Designing an antibody Fv against a streptococcal CHAP domain-containing protein

Target sequence: MPRLSLLGQGNGGDWAASARRAGFRVGSTPQVGAIACWTDGGYGHVGVVTHVDSHKRIQIQESNYAGQRYIANFRGWFDPTIAQGTVSYIYPN

Starting Fv, with VH and VL each numbered sequentially: VH: EVQLLESGPGLVKPSQTLSLTCTVSGGSISSDDYHWSWIRQHPGKGLEWIGYIMYTGIAIYNPSLKSRVAMSVDTSKNQFSLTLSSVTAADTAVYYCARLVNSYRALDIWGQGTLVTVSS VL: DIQMTQSPSSLSASVGDRVTIACRASQSVGSLLNWYQQKPGKAPKLLIYAAKYLESGVPSRFSGSGSGTDFTLTISSVRPEDFATYFCQQAGNPPLTFGQGTKVDIK

Modelled complex:
């Protein structure tokens, strides 16, 4: 299972490319334990997927949401596909 | 049908604390699909989001008000509350509570609003 | 903070007119843009969520479009009950912010 600390290169937008270089699979389907990544003009955001109902309904734990510096579930069930940027997932293994 | 209703004093003196409670009926406040929000509307002006609280007690506040605002939730009473400290005349507004739909962060159900006037 | 700018600030229309209201965000909000209608003395009412989806019970003459920074609310044929103030609201990044409003008056 990838950890956020193991992928500490660049911003969130760079995390998918870094994960591929490190040999992790990256895809478009959410999975519990995966790292969700959003691109935002090269400055992205990441969170660890904790619950999946569908491609459009997940829960995550994240930091730096709304200026918050601790890790929590700030969003409940939300749609990851309509945020700024394109969502992708770094899979464990 | 879910309904929200604001309650609290309509007149507050400068430097005191404004306190409002929103009662949720027709549905549970304890939900991962919704957050519980406060918004205010100044006379003749637009809307200002104050913040939201999750039923777990985690809250996100507008940075413009963060030093003076606190929110709380009481799941046993199906209520959430707002306090705003050290009020001035600039805090005179209609205060709304509203349900925030987590999926797209829209305010789909609003209370009727309550006018709070800050005056000596 | 993401600033939301609506244009025009007000307009006059006759029943049956097509009304178009623009909303621009100071930075991209993806599709996280919502529209509200407010009549005097009433709370705002959600019309459109996620840029283009109609809230339940909203007439099909209302439509929304756009993504990123530029968004439009359209009323295809204005009815007497549509004379109100309209607000856009971004949800791309907290704090949630609203446009200053567009008042639609009868001509």
């Amino acid at each position: 299972m990838p950890r956020l600390s193991l992928l500490g290169q660049g911003n969130g937008g760079d995390w998918a490319a870094s994960a591929r270089r490190a040999g992790f699979r990256v895809g478009s389907t959410p999975q519990v334990g995966a790292i969700a990544c959003w691109t935002d003009g090269g400055y992205g955001h990441v969170g660890v997927v904790t619950h999946v109902d569908s491609h459009k309904r997940i829960q995550i734990q994240e930091s730096n949401y709304a200026g918050q510096r601790y890790i929590a579930n700030f969003r409940g069930w939300f749609d990851p596909t309509i945020a700024q940027g394109t969502v992708s997932y770094i899979y464990p293994n | 049908e879910v309904q929200l209703l604001e309650s609290g004093p309509g007149l507050v003196k400068p430097s005191q604390t404004l306190s409002l409670t929103c009662t949720v009926s027709g549905g549970s406040i304890s939900s991962d699909d919704y957050h519980w929000s406060w918004i205010r509307q100044h006379p003749g002006k637009g809307l200002e989001w104050i913040g939201y609280i999750m039923y777990t007690g985690i809250a996100i506040y507008n940075p413009s008000l963060k030093s003076r605002v606190a929110m709380s939730v009481d799941t046993s009473k199906n209520q959430f509350s707002l306090t705003l400290s050290s009020v001035t005349a600039a805090d005179t507004a209609v205060y709304y509570c509203a349900r925030l739909v987590n999926s797209y962060r829209a305010l789909d159900i609003w209370g009727q609003g309550t006018l709070v006037t800050v005056s000596s | 903070d993401i600033q939301m700018t609506q244009s025009p600030s007000s307009l006059s229309a006759s029943v049956g007119d097509r009304v178009t209201i623009a909303c621009r965000a100071s930075q991209s909000v993806g599709s996280l843009l919502n529209w509200y209608q407010q009549k005097p003395g009433k709370a705002p009412k959600l019309l459109i969520y996620a840029a283009k989806y109609l809230e339940s019970g909203v007439p099909s003459r209302f439509s929304g479009s756009g993504s990123g920074t530029d968004f439009t609310l359209t009323i295809s044929s204005v009815r007497p009950e549509d004379f109100a103030t309209y607000f856009c609201q971004q949800a791309g990044n907290p704090p949630l912010t609203f446009g200053q409003g567009t008042k639609v008056d009868i001509k």

All structures and binding effects described here are computed predictions, not measurements.

Problem: What does VH Ile60→Tyr do?

Solution: It is strongly disfavored by the calculation. Ile60, in CDR-H2, rests against target Ala66, Gln68 and Phe74. The mutant has no reliably modelled binding mode, so crowding by the larger ring is only a guess.

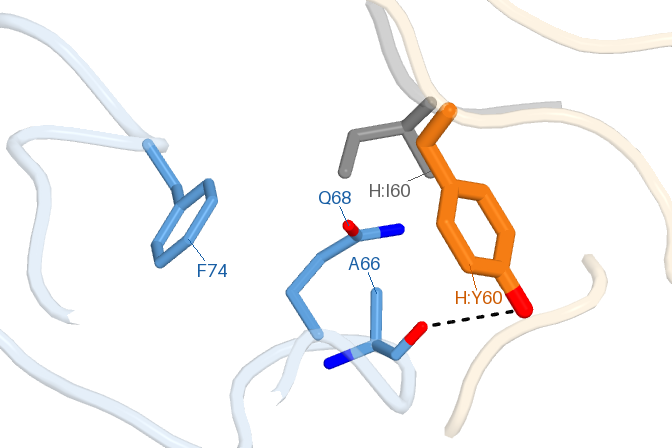
VH Ile60→Tyr near target Ala66, Gln68 and Phe74, with the old side chain gray, the new one orange and target residues blue. Here and below, any dashes link polar atoms that lie close in one sampled model; some don't hold up in repeat predictions, and the text doesn't count them.

Problem: How does VH Asp32→Gly fare?

Solution: Predicted binding is improved, and this mutant becomes the parent. In CDR-H1, glycine gives up the aspartate's hydrogen bond to target Gln59 and its packing on Trp77, but keeps the backbone hydrogen bond with Trp77. Nearby, VH His35 replaces VH Tyr52 in bonding to the target Phe74 backbone, and VH Met54 shifts from target Phe74 to Gly76. Holding a charged group here may have cost more than its contacts repaid.

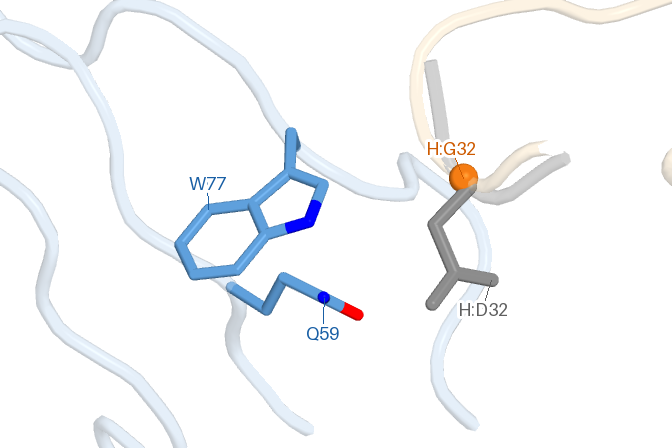
VH Asp32→Gly with target Gln59 and Trp77.

Problem: What follows from VH Ile60→Glu?

Solution: Predicted binding is essentially unchanged, and the parent stays. Glutamate still touches target Phe74 and trades the other isoleucine contacts for a hydrogen bond to target Asn64. That bond may offset losses that include VL Pro94 packing on target Ala66 and the VH Arg105 hydrogen bond to target Tyr65.

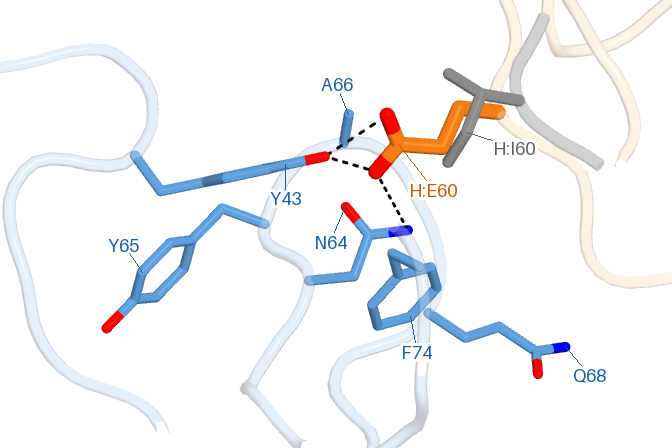
VH Ile60→Glu with target Tyr43, Asn64, Tyr65, Ala66, Gln68 and Phe74.

Problem: What about VH Gly32→Asn together with VH Asp33→Tyr?

Solution: The pair is predicted to impair binding severely and is dropped. In the parent, Gly32 bonds to the target Trp77 backbone, while Asp33 lies against Trp77 and forms a salt bridge with target Arg57. Tyrosine cannot supply that charge, a plausible cause, but the mutant's placement is uncertain and neither change is tested alone.

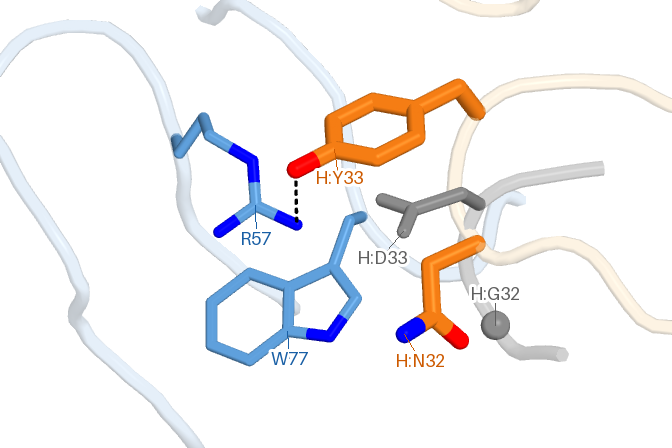
VH Gly32→Asn and Asp33→Tyr with target Arg57 and Trp77.

Problem: What happens when VH Ile58→Val is combined with VL Gly92→Tyr?

Solution: The modelled interaction gets stronger, and both changes are carried forward. The smaller valine in CDR-H2 still packs against target Phe74. In CDR-L3, where glycine only grazed target Gln84, tyrosine lies against it and hydrogen-bonds to target Asp40, though VL Ser28 loses its bond to Gln84. The added ring surface may help, but the credit cannot be divided.

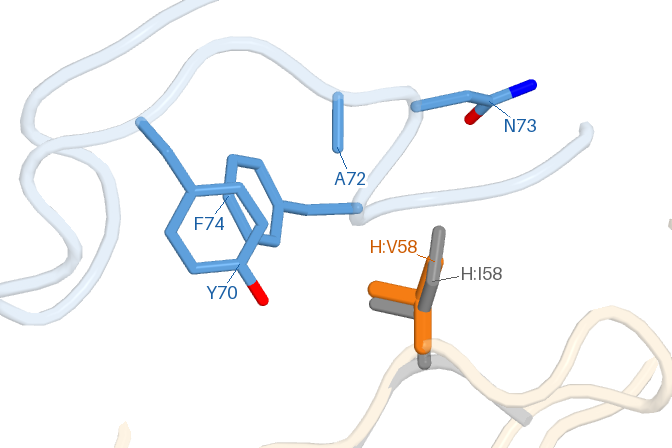
VH Ile58→Val with target Tyr70, Ala72, Asn73 and Phe74.

Problem: What is the effect of VL Leu32→Asn?

Solution: The calculation shows no clear preference, so leucine stays. In CDR-L1, nonpolar contact with target Ile82 and Ala83 gives way to a hydrogen bond to the Ile82 backbone, apparently an even exchange. VH Arg105 also loses its bond to target Tyr65.

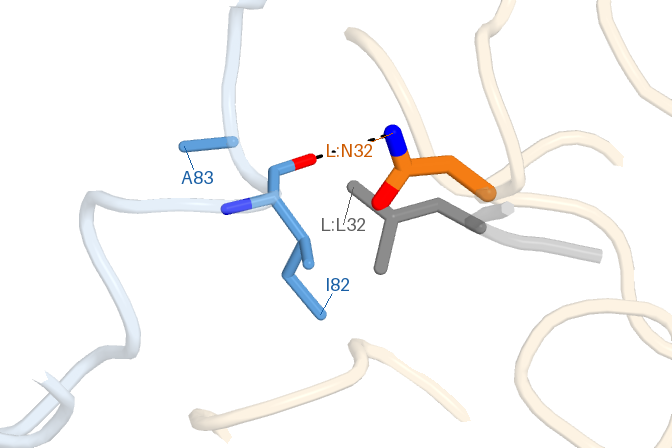
VL Leu32→Asn with target Ile82 and Ala83.

Problem: And the neighboring VL Ser31→Thr?

Solution: Predicted binding stays level, and serine is retained. Both side chains only brush target Ile82, so the extra methyl group adds little. VL Tyr92 loses its hydrogen bond to target Asp40, suggesting that this bond is dispensable.

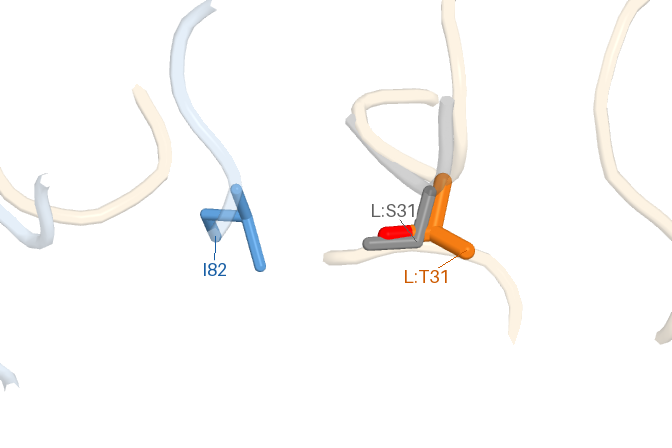
VL Ser31→Thr with target Ile82.

Problem: How does VH Gly32→Phe compare with the parent?

Solution: The modelled interaction is about as strong, and glycine remains. Phenylalanine keeps the backbone bond with target Trp77 and adds packing on target Gln59, Gly76 and Trp77, without net benefit. Since a large ring fits, glycine's advantage over aspartate probably is not a matter of size.

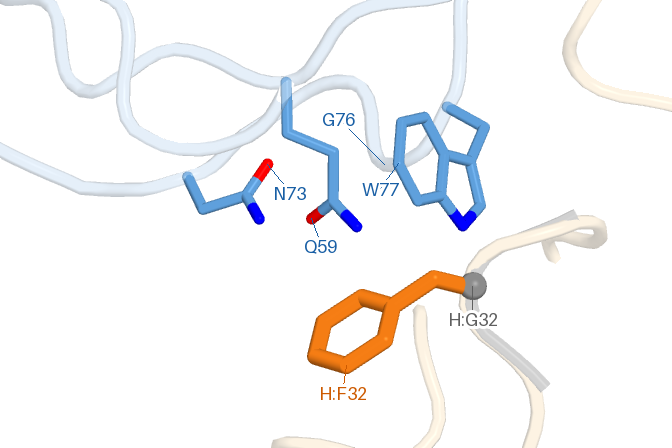
VH Gly32→Phe with target Gln59, Asn73, Gly76 and Trp77.

Problem: What do VH Val58→Asn and VH Arg105→Ile do together?

Solution: Predicted binding is reduced, and neither is kept. Polar asparagine loses valine's contact with target Phe74. In CDR-H3, isoleucine removes a positive charge near target Arg75 but also the hydrogen bond to target Tyr65. Other mutants lose that bond without a net penalty, which points tentatively to position 58.

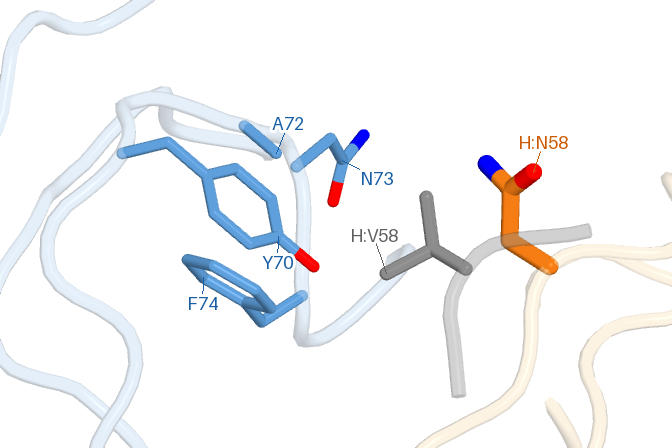
VH Val58→Asn with target Tyr70, Ala72, Asn73 and Phe74.

Problem: What comes of VL Leu32→Ile?

Solution: This change is favored by the calculation and joins the parent. Isoleucine keeps the contact with target Ile82 but not Ala83. Meanwhile VH Arg105 loses both its bond to target Tyr65 and its proximity to the like-charged target Arg75. Less repulsion or a better-fitting branch might contribute, but the contacts do not settle the reason.

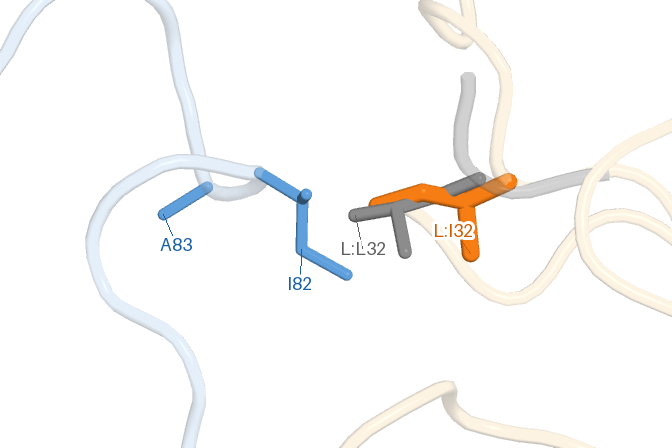
VL Leu32→Ile with target Ile82 and Ala83.

Problem: What does VH Ile60→Phe do to the complex?

Solution: The modelled interaction gets much weaker, so isoleucine stays. It now packs against target Tyr65, Ala66 and Phe74, whereas phenylalanine reaches only Phe74. The Fv shifts, and VH Met54 and Val58 lose packing contacts. New hydrogen bonds to the backbone of target Ala66 and Asp79 do not compensate, suggesting that the rigid ring disturbs the fit of CDR-H2.

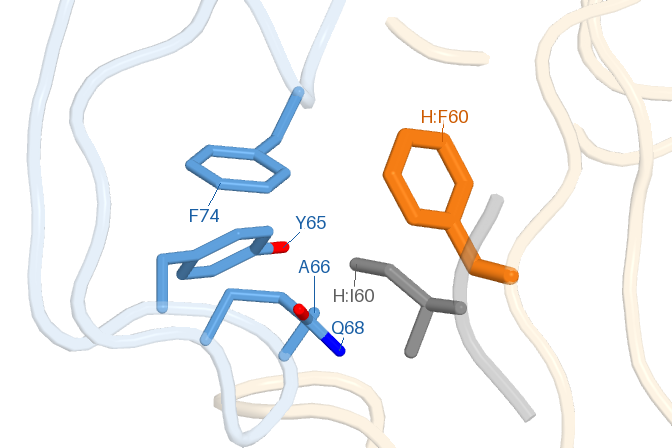
VH Ile60→Phe with target Tyr65, Ala66, Gln68 and Phe74.

Problem: How does the adjacent VH Ala59→Phe behave?

Solution: Predicted binding is about the same, and the change is set aside. Alanine just skims target Gln68 and Tyr70, and phenylalanine only Tyr70. This side chain probably points away from the interface.

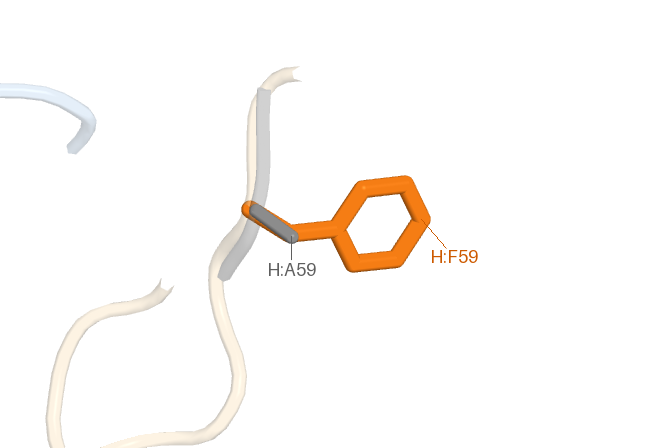
VH Ala59→Phe, with no target residue close enough to be drawn.

Problem: What is the result of VL Tyr92→Pro?

Solution: It is predicted to impair binding, and tyrosine is kept. In this parent the ring covers target Ala83 and Gln84, while proline leaves both and makes only glancing contact with target Tyr65. This supports a role for tyrosine's packing, although proline may also constrain the loop.

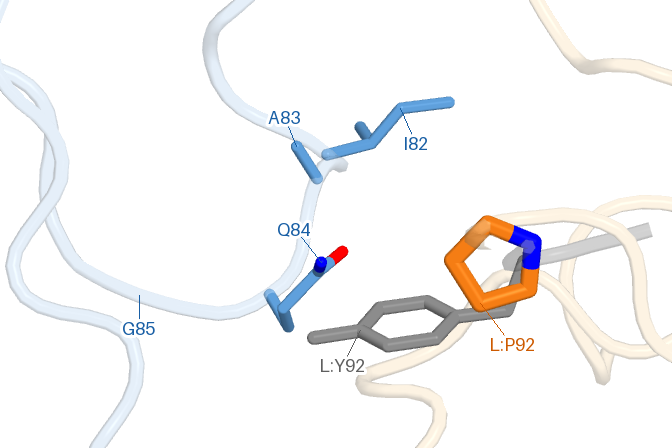
VL Tyr92→Pro with target Ile82, Ala83, Gln84 and Gly85.

Problem: How does VH Ile60→Trp fare?

Solution: Predicted binding is sharply reduced, leaving the parent in place. Tryptophan touches target Tyr65 and Phe74 as isoleucine does, but exchanges Ala66 for Gln68, and VL Pro94 loses contact with target Tyr65. As with tyrosine and phenylalanine, an aromatic ring seems to be the wrong shape for this site.

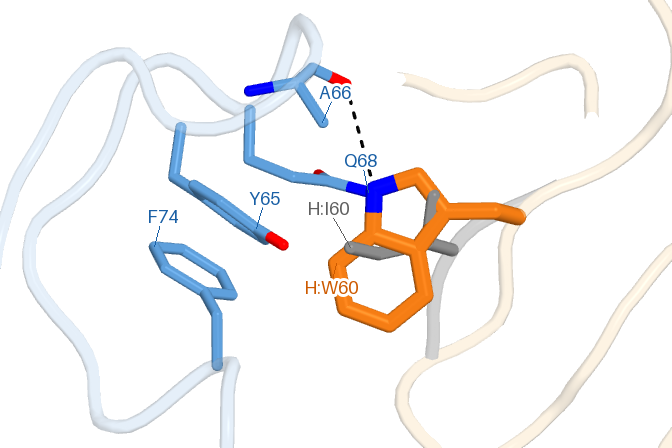
VH Ile60→Trp with target Tyr65, Ala66, Gln68 and Phe74.

Problem: What happens with VH His35→Tyr?

Solution: The calculation strongly disfavors it, and histidine stays. Both CDR-H1 residues hydrogen-bond to the target Phe74 backbone and lie against target Arg75, and tyrosine adds packing on Phe74. These contacts do not explain the loss, though the longer side chain might strain a tight space.

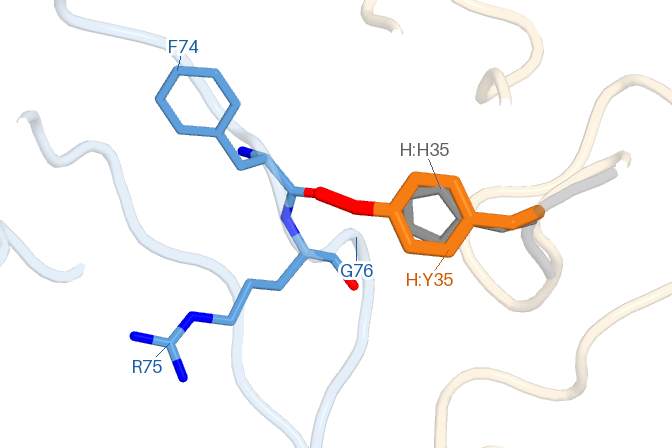
VH His35→Tyr with target Phe74, Arg75 and Gly76.

Problem: What follows from pairing VH Ile60→Gly with VL Ile32→Leu?

Solution: The modelled interaction becomes far weaker, and both changes are discarded. Glycine gives up the packing on target Tyr65, Ala66 and Phe74, while leucine still meets target Ile82. New hydrogen bonds to the backbone of target Phe74, Trp77 and Asp79 do not make up the difference. Leucine was already the less favored residue, but the emptied site at VH position 60 probably adds to the loss.

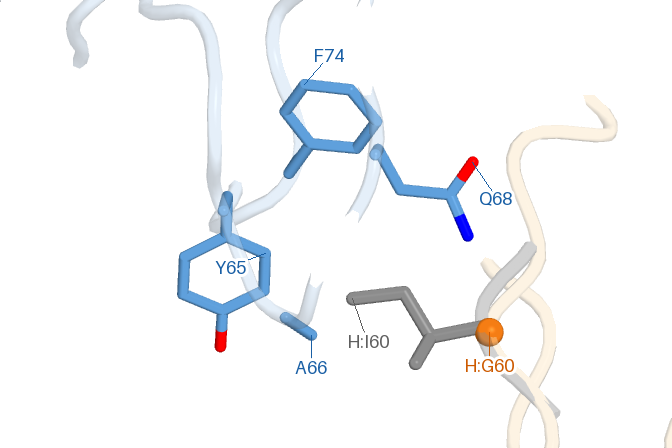
VH Ile60→Gly with target Tyr65, Ala66, Gln68 and Phe74.

The best design carries VH Asp32→Gly, VH Ile58→Val, VL Leu32→Ile and VL Gly92→Tyr. Its interface is confidently modelled, and its predicted binding is much improved over the start.

Final sequence: VH: EVQLLESGPGLVKPSQTLSLTCTVSGGSISSGDYHWSWIRQHPGKGLEWIGYIMYTGVAIYNPSLKSRVAMSVDTSKNQFSLTLSSVTAADTAVYYCARLVNSYRALDIWGQGTLVTVSS VL: DIQMTQSPSSLSASVGDRVTIACRASQSVGSILNWYQQKPGKAPKLLIYAAKYLESGVPSRFSGSGSGTDFTLTISSVRPEDFATYFCQQAYNPPLTFGQGTKVDIK

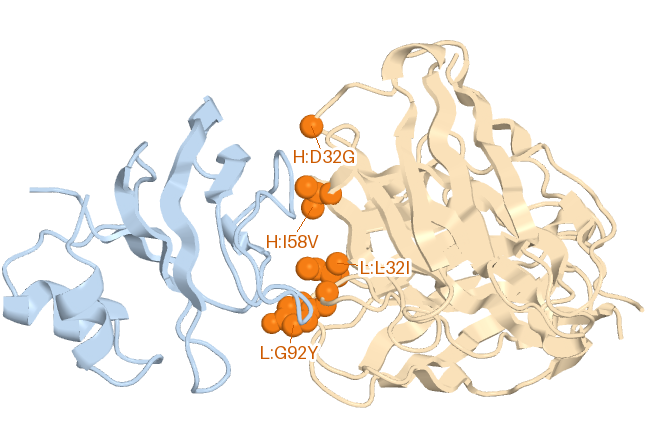
The final complex, with the target pale blue, the binder pale orange and side chains that differ from the start as orange spheres.

The predictions favor compact nonpolar side chains around target Tyr65, Ala66 and Phe74: isoleucine at VH 60 and valine at VH 58, with VL Pro94 and VH Met54 packing alongside. Glutamate is tolerated at VH 60, but aromatic rings there are strongly disfavored. Glycine at VH 60 and asparagine at VH 58 also look risky, though each is tested only in a pair.

Along target Phe74 to Trp77, the favored design bonds to the backbone through VH His35, VH Asn102 and the main chain of VH 32. Histidine is much preferred to tyrosine at VH 35, and glycine or phenylalanine serves at VH 32, where aspartate does less well. The negative charge of VH Asp33, facing target Arg57, appears worth preserving.

At target Ile82 to Gln84, the predictions prefer isoleucine at VL 32 and tyrosine rather than proline at VL 92. Enlarging the peripheral VL 31 or VH 59 brings no predicted gain, and extra contacts elsewhere are no guarantee of one.